User: What surface of the target does this binder cover? The target is a DUF305 domain-containing protein from Actinomycetota, possibly just one domain of it, and the binder is a 68-residue minibinder.

Target: MTAIIPHHRAAIQMAELDLERGESPDIRTHAENIIANQQHQIDQFTRWLDEWHGLTPEEAKEEAPREARREMAKMDRETEQMIEELRRVEEGEGFDKAFVVRMIPHHQGGIIEFLEPQSRAPHAELRVAAATGILNQEAEVVDFRTWLSAQEGED

Starting binder: RTLRELREEAVEYFDDVVEPALRRDPDVAVSRAVRPRRDSDGDPVVVLHIAVATADGLTVETETFSAN

Structure prediction before any mutation:
């Protein structure tokens, strides 16, 4: 749960950049969907951290075991680099492609983070949230790959 | 109708109908995923996925909202 919140925040940042700088209507629809769905989950997880543990997301991060904190810090650095690379891309058609290429592995990382909670989380609310998170991100990866394939075979 | 309007309709359906009905049983958990998209004609469609956990396991159901 703790690692999922920063993962979703990063996806929202990238989606917001695509809304500013991309031009594909299909990719804009996905960017809007990412923002809406992943903000919804951030709100859920933030509420559950408070209700179940009495923690804010920041406190939960600080209280995580050292190994988990190291992994989160590594993920944060990799995500910051990805966002900075995206900021250097010119607006237009090339931006949408740069966004999609980066969002695919980012979504796959989020899917992996949900696999254990889906089957093993003690709170059923987290299990169903993980299931819907996996389903949504898998569908988006499929759509992104389909879009990329169409771009290569067209223009 | 726009994708935003259909998304709002799907969310309202979940919040006002689906979740209250299922949560009458305190042992049931439910969540949603809302997927806005366009069909082959370019018309807006919203797919609502509903995940339900009971003592028997976890299932996912689907509802579709369209302008038609």
């Amino acid at each position: 749960m703790t690692a999922i919140i920063p993962h979703h925040r990063a996806a929202i940042q990238m989606a917001e950049l695509d809304l500013e700088r991309g031009e594909s209507p299909d990719i804009r629809t996905h960017a809007e969907n990412i923002i809406a769905n992943q903000q919804h989950q951030i709100d859920q997880f933030t509420r559950w951290l408070d209700e179940w543990h009495g923690l804010t997301p920041e406190e939960a991060k600080e209280e995580a075991p050292r190994e988990a904190r190291r992994e989160m810090a590594k993920m944060d650095r990799e995500t910051e680099q990805m966002i900075e690379e995206l900021r250097r891309v010119e607006e237009g058609e090339g931006f949408d492609k740069a966004f999609v290429v980066r969002m695919i592995p980012h979504h796959q990382g989020g899917i992996i983070e949900f696999l254990e909670p889906q089957s093993r989380a003690p709170h059923a609310e987290l299990r169903v949230a993980a299931a819907t998170g996996i389903l949504n991100q898998e569908a988006e990866v499929v759509d992104f790959r389909t879009w990329l394939s169409a771009q290569e075979g067209e223009d | 109708r726009t994708l935003r309007e259909l998304r709002e309709e799907a969310v309202e359906y979940f919040d006002d109908v689906v979740e209250p009905a299922l949560r009458r049983d305190p042992d049931v958990a439910v969540s949603r995923a809302v997927r806005p998209r366009r069909d082959s004609d370019g018309d807006p469609v919203v797919v609502l996925h509903i995940a339900v956990a009971t003592a028997d396991g976890l299932t996912v159901e689907t509802e579709t909202f369209s302008a038609n």

Model: It covers two helical stretches of the target, roughly Pro25 to Gln44 and Ala124 to Asp143. The first is largely polar, while the second mixes polar groups with nonpolar ones such as Val128 and Leu135. All structures and binding effects here are model predictions, and experiments might show something different.

User: My first claim is that R37K would impair recognition of the target. True?

Model: Not true; predicted recognition stays about steady. Neither arginine nor lysine at this spot in the binder's first strand keeps a lasting contact with the target. The starting design remains the template, the best design so far, on which each candidate is built.

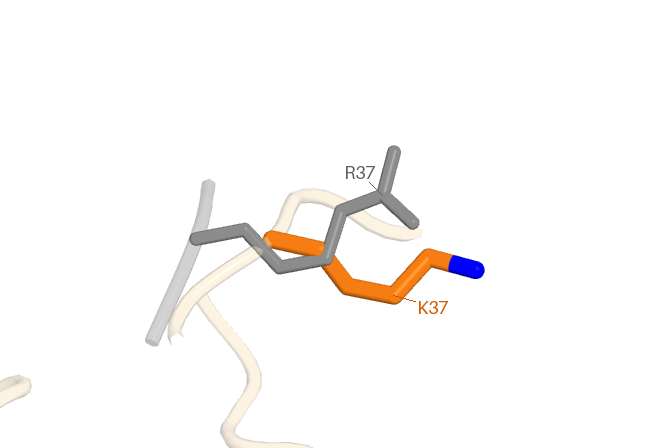
R37K, with the old binder laid onto the new pose and no target residue near enough to draw; close-ups show old side chains in gray, new ones in orange and target residues in blue. Only one of the repeated predictions is pictured each time, with dashes for its possible hydrogen bonds; the text counts only contacts that most of the models share.

User: I'm curious whether A51E leaves the target bound more firmly than the template does.

Model: No, less firmly, by prediction. The binder's Ala51, in the second strand, rests against target Val128. With glutamate there is no reliable pose, perhaps because a longer, charged side chain suits that nonpolar contact poorly.

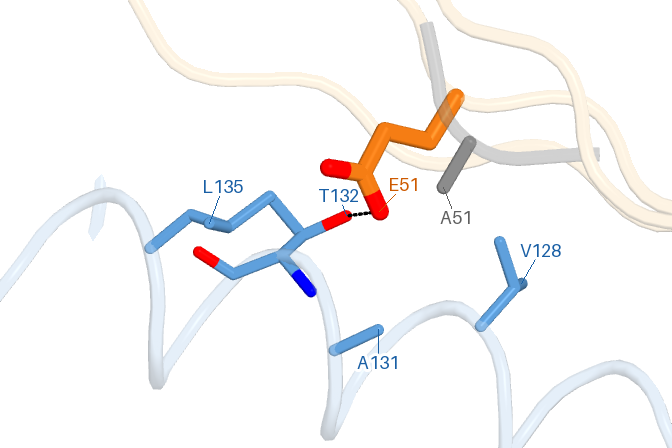
A51E with target Val128, Ala131, Thr132 and Leu135.

User: Tighter or looser binding after A51F?

Model: Looser, in the model. Phenylalanine is nonpolar like the alanine against target Val128, yet the placement becomes uncertain. The ring may need more room than there is.

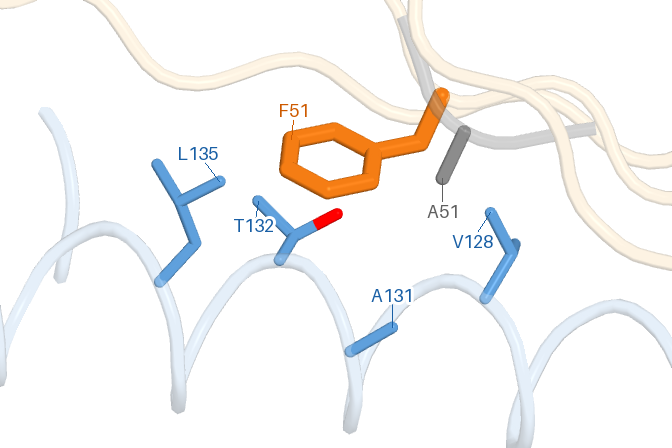
A51F with target Val128, Ala131, Thr132 and Leu135.

User: Assume A29V is introduced. Is binding predicted to drop?

Model: Yes, it's predicted to drop. The binder's loop residue Ala29 nestles against target Ala124, Glu125 and Val128. Branched valine may crowd that spot, though no dependable pose shows it.

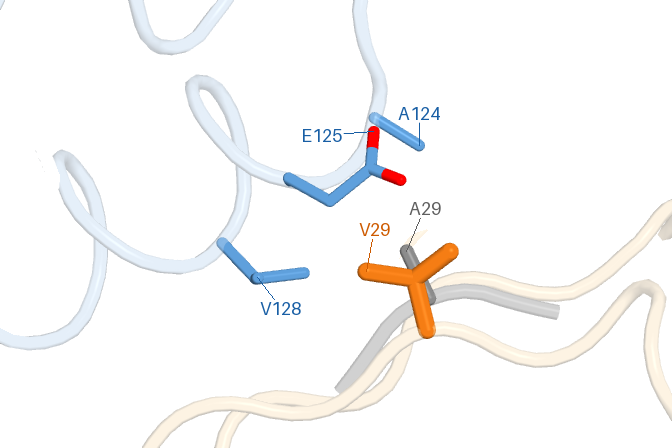
A29V with target Ala124, Glu125 and Val128.

User: R32K together with A53K would impair recognition. True?

Model: True, predicted recognition suffers. In the template, loop residue Arg32 lies against target His40 and hydrogen-bonds to it, while Ala53 in the second strand grazes target Ala124 and Val128. The double-lysine candidate has no clear pose, and either change could be responsible.

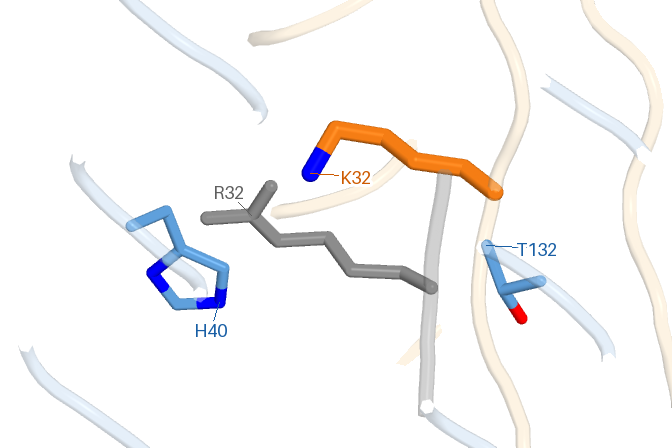
R32K with target His40 and Thr132.

User: Does S31A with A51L hold the target more firmly than the template does?

Model: No, the predicted hold is weaker, and the pose is uncertain. The binder's loop residue Ser31 touches target Val128 and hydrogen-bonds to Thr132, using a hydroxyl that alanine lacks. Leucine also adds bulk where Ala51 meets target Val128, so the blame can't be assigned.

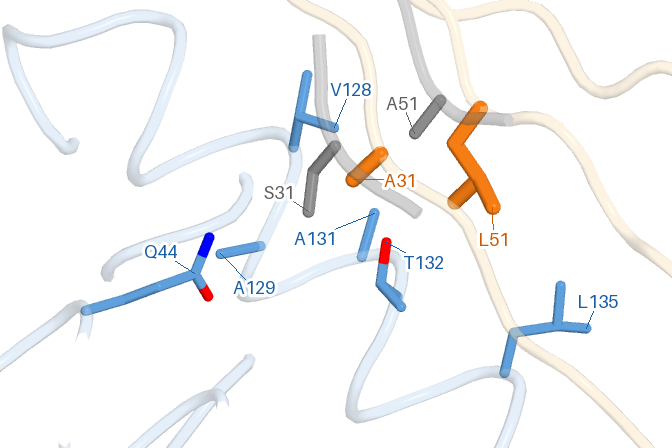
A51L and S31A with target Gln44, Val128, Ala129, Ala131, Thr132 and Leu135.

User: Tighter or looser with A51I?

Model: Looser, as computed. Isoleucine usually suits a strand, but alanine's contact with target Val128 gives way to an unresolved placement. Limited space would explain all the single changes here so far.

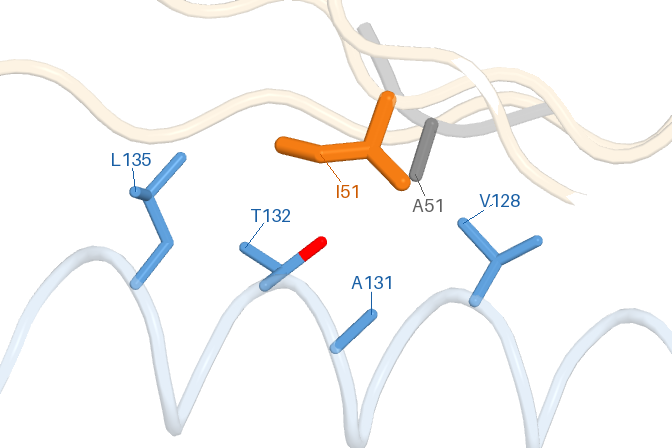
A51I with target Val128, Ala131, Thr132 and Leu135.

User: Suppose L3Y and R32Q go in together. Is binding predicted to drop?

Model: No, it's predicted to rise. In the binder's first helix, Leu3 only brushes target Thr29, whereas tyrosine settles against it. Gln32 loses arginine's hydrogen bond to target His40 and just skims His40 and Thr132. The broader aromatic contact may explain the gain, but this candidate can't separate the two changes. Both carry forward in the new template.

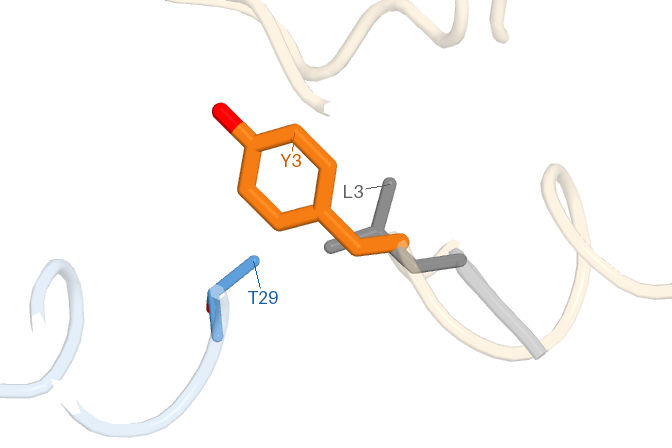
L3Y with target Thr29.

User: R7H with A51E would impair recognition. True?

Model: True, and the predicted loss is large. The template's Arg7, in the first helix, lies against target Ala36, and Ala51 against target Val128, but this candidate has no trustworthy pose. A51E is already unfavorable alone, so histidine's share is unclear.

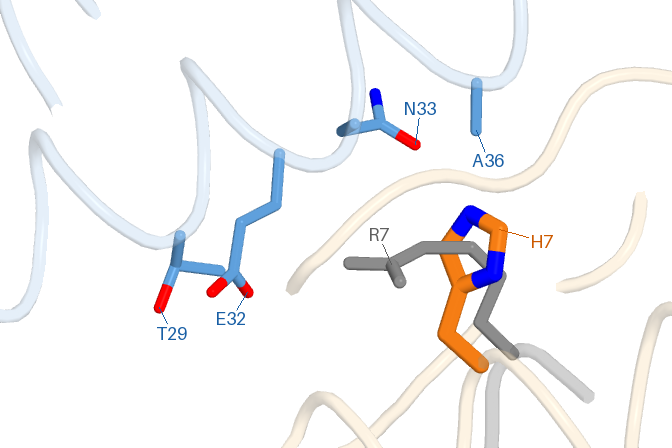
R7H with target Thr29, Glu32, Asn33 and Ala36.

User: I'd like to know whether A53L gives a firmer hold than the template.

Model: No, about as firm, in the prediction. Ala53 hardly reaches target Ala124 and Val128, while leucine presses against both and Arg127. The binder's Ser31 also gains packing with target Thr132. However, binder Ala29, Ala33 and Ala51 lose their contacts with target Glu125, Thr132 and Val128, respectively. The gains and losses seem to cancel, and the template keeps Ala53.

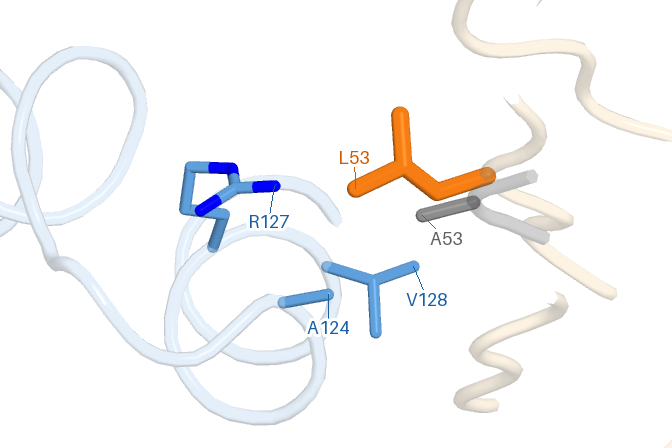
A53L with target Ala124, Arg127 and Val128.

User: Tighter or looser after A51L alone?

Model: Much looser, the model predicts. Replacing the small side chain against target Val128 leaves no credible pose even with binder Ser31 intact, which again suggests crowding.

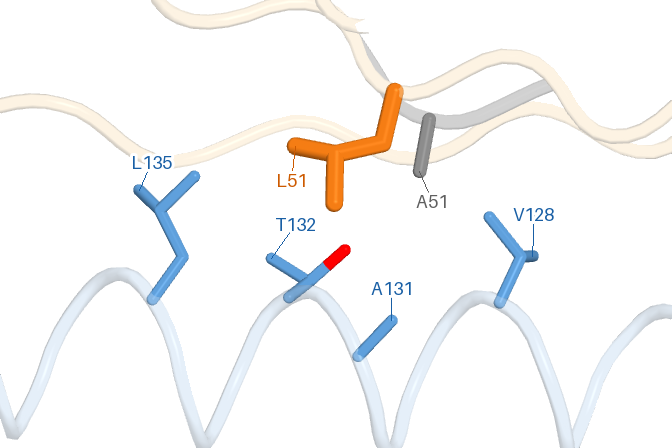
A51L with target Val128, Ala131, Thr132 and Leu135.

User: Assume R7I is introduced. Is binding predicted to drop?

Model: Yes, a drop is predicted, and the placement is unsure. Arg7 lies against target Ala36, near the acidic Glu32. Isoleucine offers nonpolar surface but lacks arginine's reach and charge, either of which may matter.

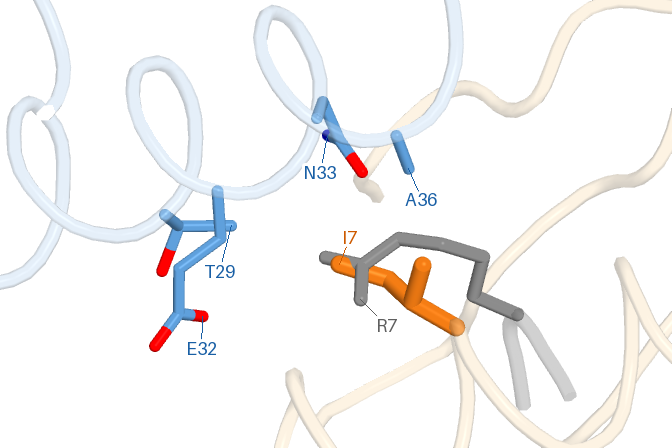
R7I with target Thr29, Glu32, Asn33 and Ala36.

User: R35K plus A51F would impair recognition. True?

Model: True, with a steep predicted decline and no settled pose. In the template, Arg35 in the first strand leans on target Ala139, and Ala51 on target Val128. A51F is unfavorable by itself, so this says little about lysine.

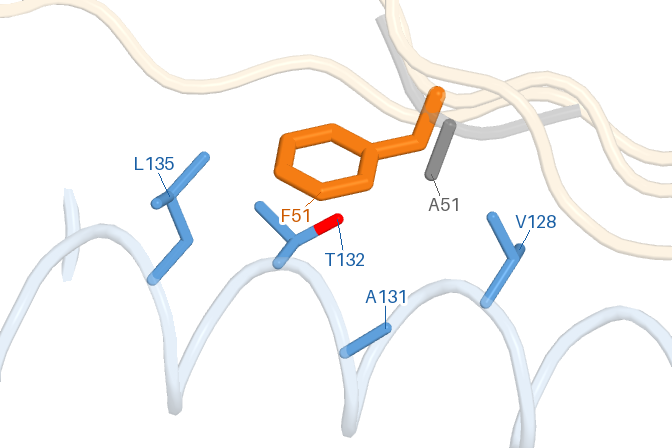
A51F with target Val128, Ala131, Thr132 and Leu135.

User: I wonder whether R7Y leaves the target more firmly bound.

Model: No, less firmly, according to the model. An aromatic ring apparently can't stand in for arginine against target Ala36, though the pose is too uncertain to show why.

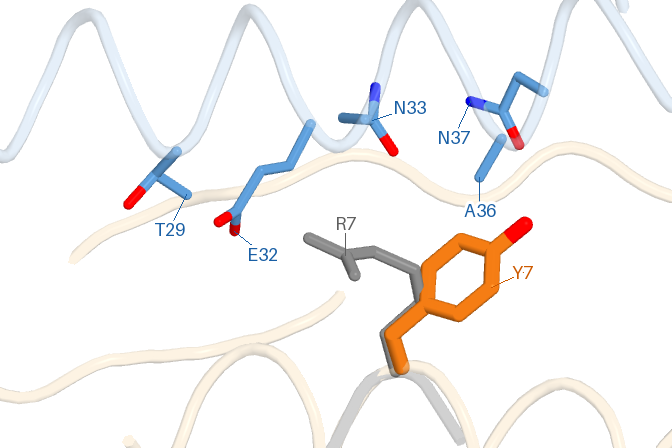
R7Y with target Thr29, Glu32, Asn33, Ala36 and Asn37.

User: Tighter or looser with R7L?

Model: Looser, by prediction, again without a reliable pose. Leucine favors helices and could in principle cover target Ala36 as arginine does. Every replacement tried here gives up a long, positive side chain, which suggests that nonpolar contact alone is not enough.

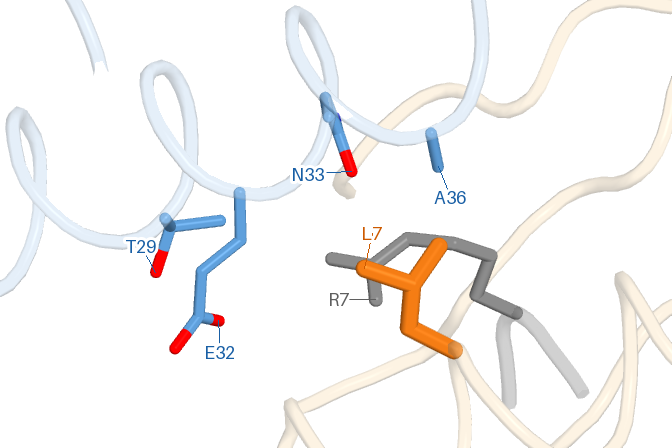
R7L with target Thr29, Glu32, Asn33 and Ala36.

User: If S31D is introduced, is binding predicted to drop?

Model: No, it's predicted to rise substantially. Serine touches target Val128 and hydrogen-bonds to Thr132. Aspartate instead hydrogen-bonds to target His40 and Gln44 while resting against Val128 and Ala129. Its carboxylate is a good hydrogen-bond acceptor, and bridging both helical stretches plausibly anchors the loop. This candidate becomes the template.

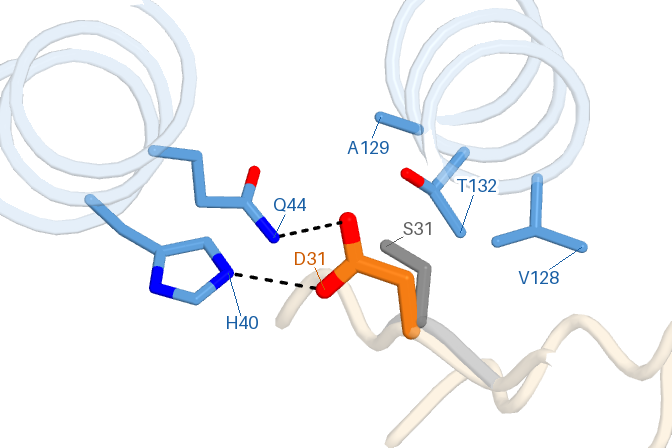
S31D with target His40, Gln44, Val128, Ala129 and Thr132.

User: Y3L with D31S would impair recognition. True?

Model: True, predicted recognition falls sharply, and no clear pose remains. In the template, Tyr3 lies against target Thr29 and Asn33 and hydrogen-bonds to Asn33, which leucine's side chain cannot do. Serine replaces the aspartate that bonds to target His40 and Gln44. This candidate is the starting design with only R32Q, which hints that glutamine alone does not account for the earlier gain.

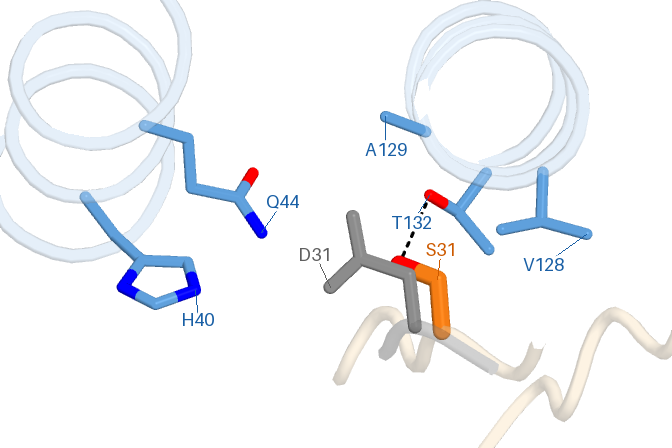
D31S with target His40, Gln44, Val128, Ala129 and Thr132.

User: I'm curious whether A51P holds the target more firmly than the template does.

Model: Yes, more firmly, as modelled. Alanine meets target Val128, whereas proline sits against Thr132. The binder's Asp31 also shifts its packing from target Val128 and Ala129 to Thr132, which binder Ala33 stops touching. Proline often disrupts strands, but its compact ring may fit where longer side chains don't, and may stiffen the backbone. The contacts alone don't settle the reason. Pro51 joins the template.

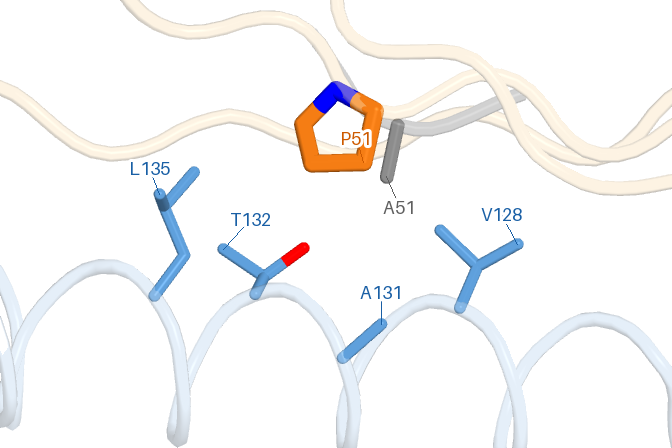
A51P with target Val128, Ala131, Thr132 and Leu135.

User: Tighter or looser after V34A?

Model: Far looser, in the prediction, with no dependable pose. The binder's Val34, in the first strand, hydrogen-bonds through its backbone to target Asn33 and Asn37. Alanine has the same backbone groups, so those bonds don't directly explain the loss. Valine's strong preference for strands may keep them aligned.

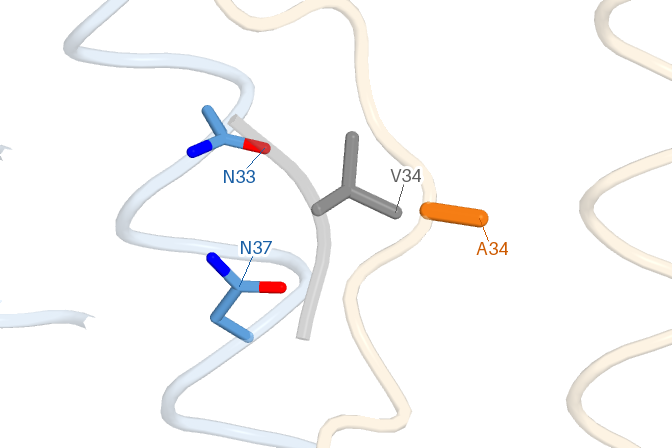
V34A with target Asn33 and Asn37, the variant laid onto the earlier design's pose.

User: Which design is best overall?

Model: The one carrying L3Y, S31D, R32Q and A51P. Its predicted binding is far better than the starting design's, and its interface is modelled with confidence.

Final binder: RTYRELREEAVEYFDDVVEPALRRDPDVAVDQAVRPRRDSDGDPVVVLHIPVATADGLTVETETFSAN

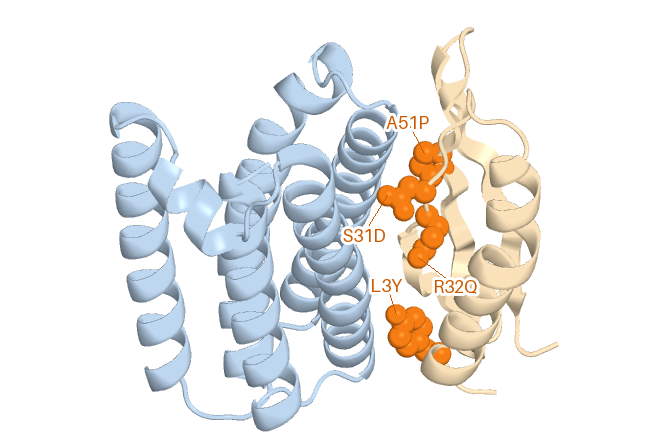
The whole final complex, with the target pale blue, the binder pale orange and side chains that differ from the start as orange spheres.

User: What does this target want from a binder?

Model: The predictions favor a binder that engages both helical stretches. The clearest single gain comes from a short acidic side chain, Asp31, hydrogen-bonding to target His40 and Gln44. Nearby, they favor compact residues: Ala29 against target Ala124 and Val128, and Pro51 against target Thr132. Val34 presents its backbone to target Asn33 and Asn37, and Tyr3 offers a ring and a hydrogen bond at target Thr29 and Asn33, though its gain comes paired with Gln32.

The target's acidic residues are met by arginines. In the final model, binder Arg4 and Arg7 form salt bridges with target Glu32, Arg35 with Asp143, and Arg38 with Asp26. Of these, only Arg7 is probed alone. Binder Ala33, Pro36 and His49 add packing against target Asn136, His30 and Leu135, respectively.

Lysine at binder position 37 and leucine at 53 make little predicted difference. The changes to avoid are long or bulky side chains at 51, valine at 29, alanine at 34, and uncharged replacements for Arg7.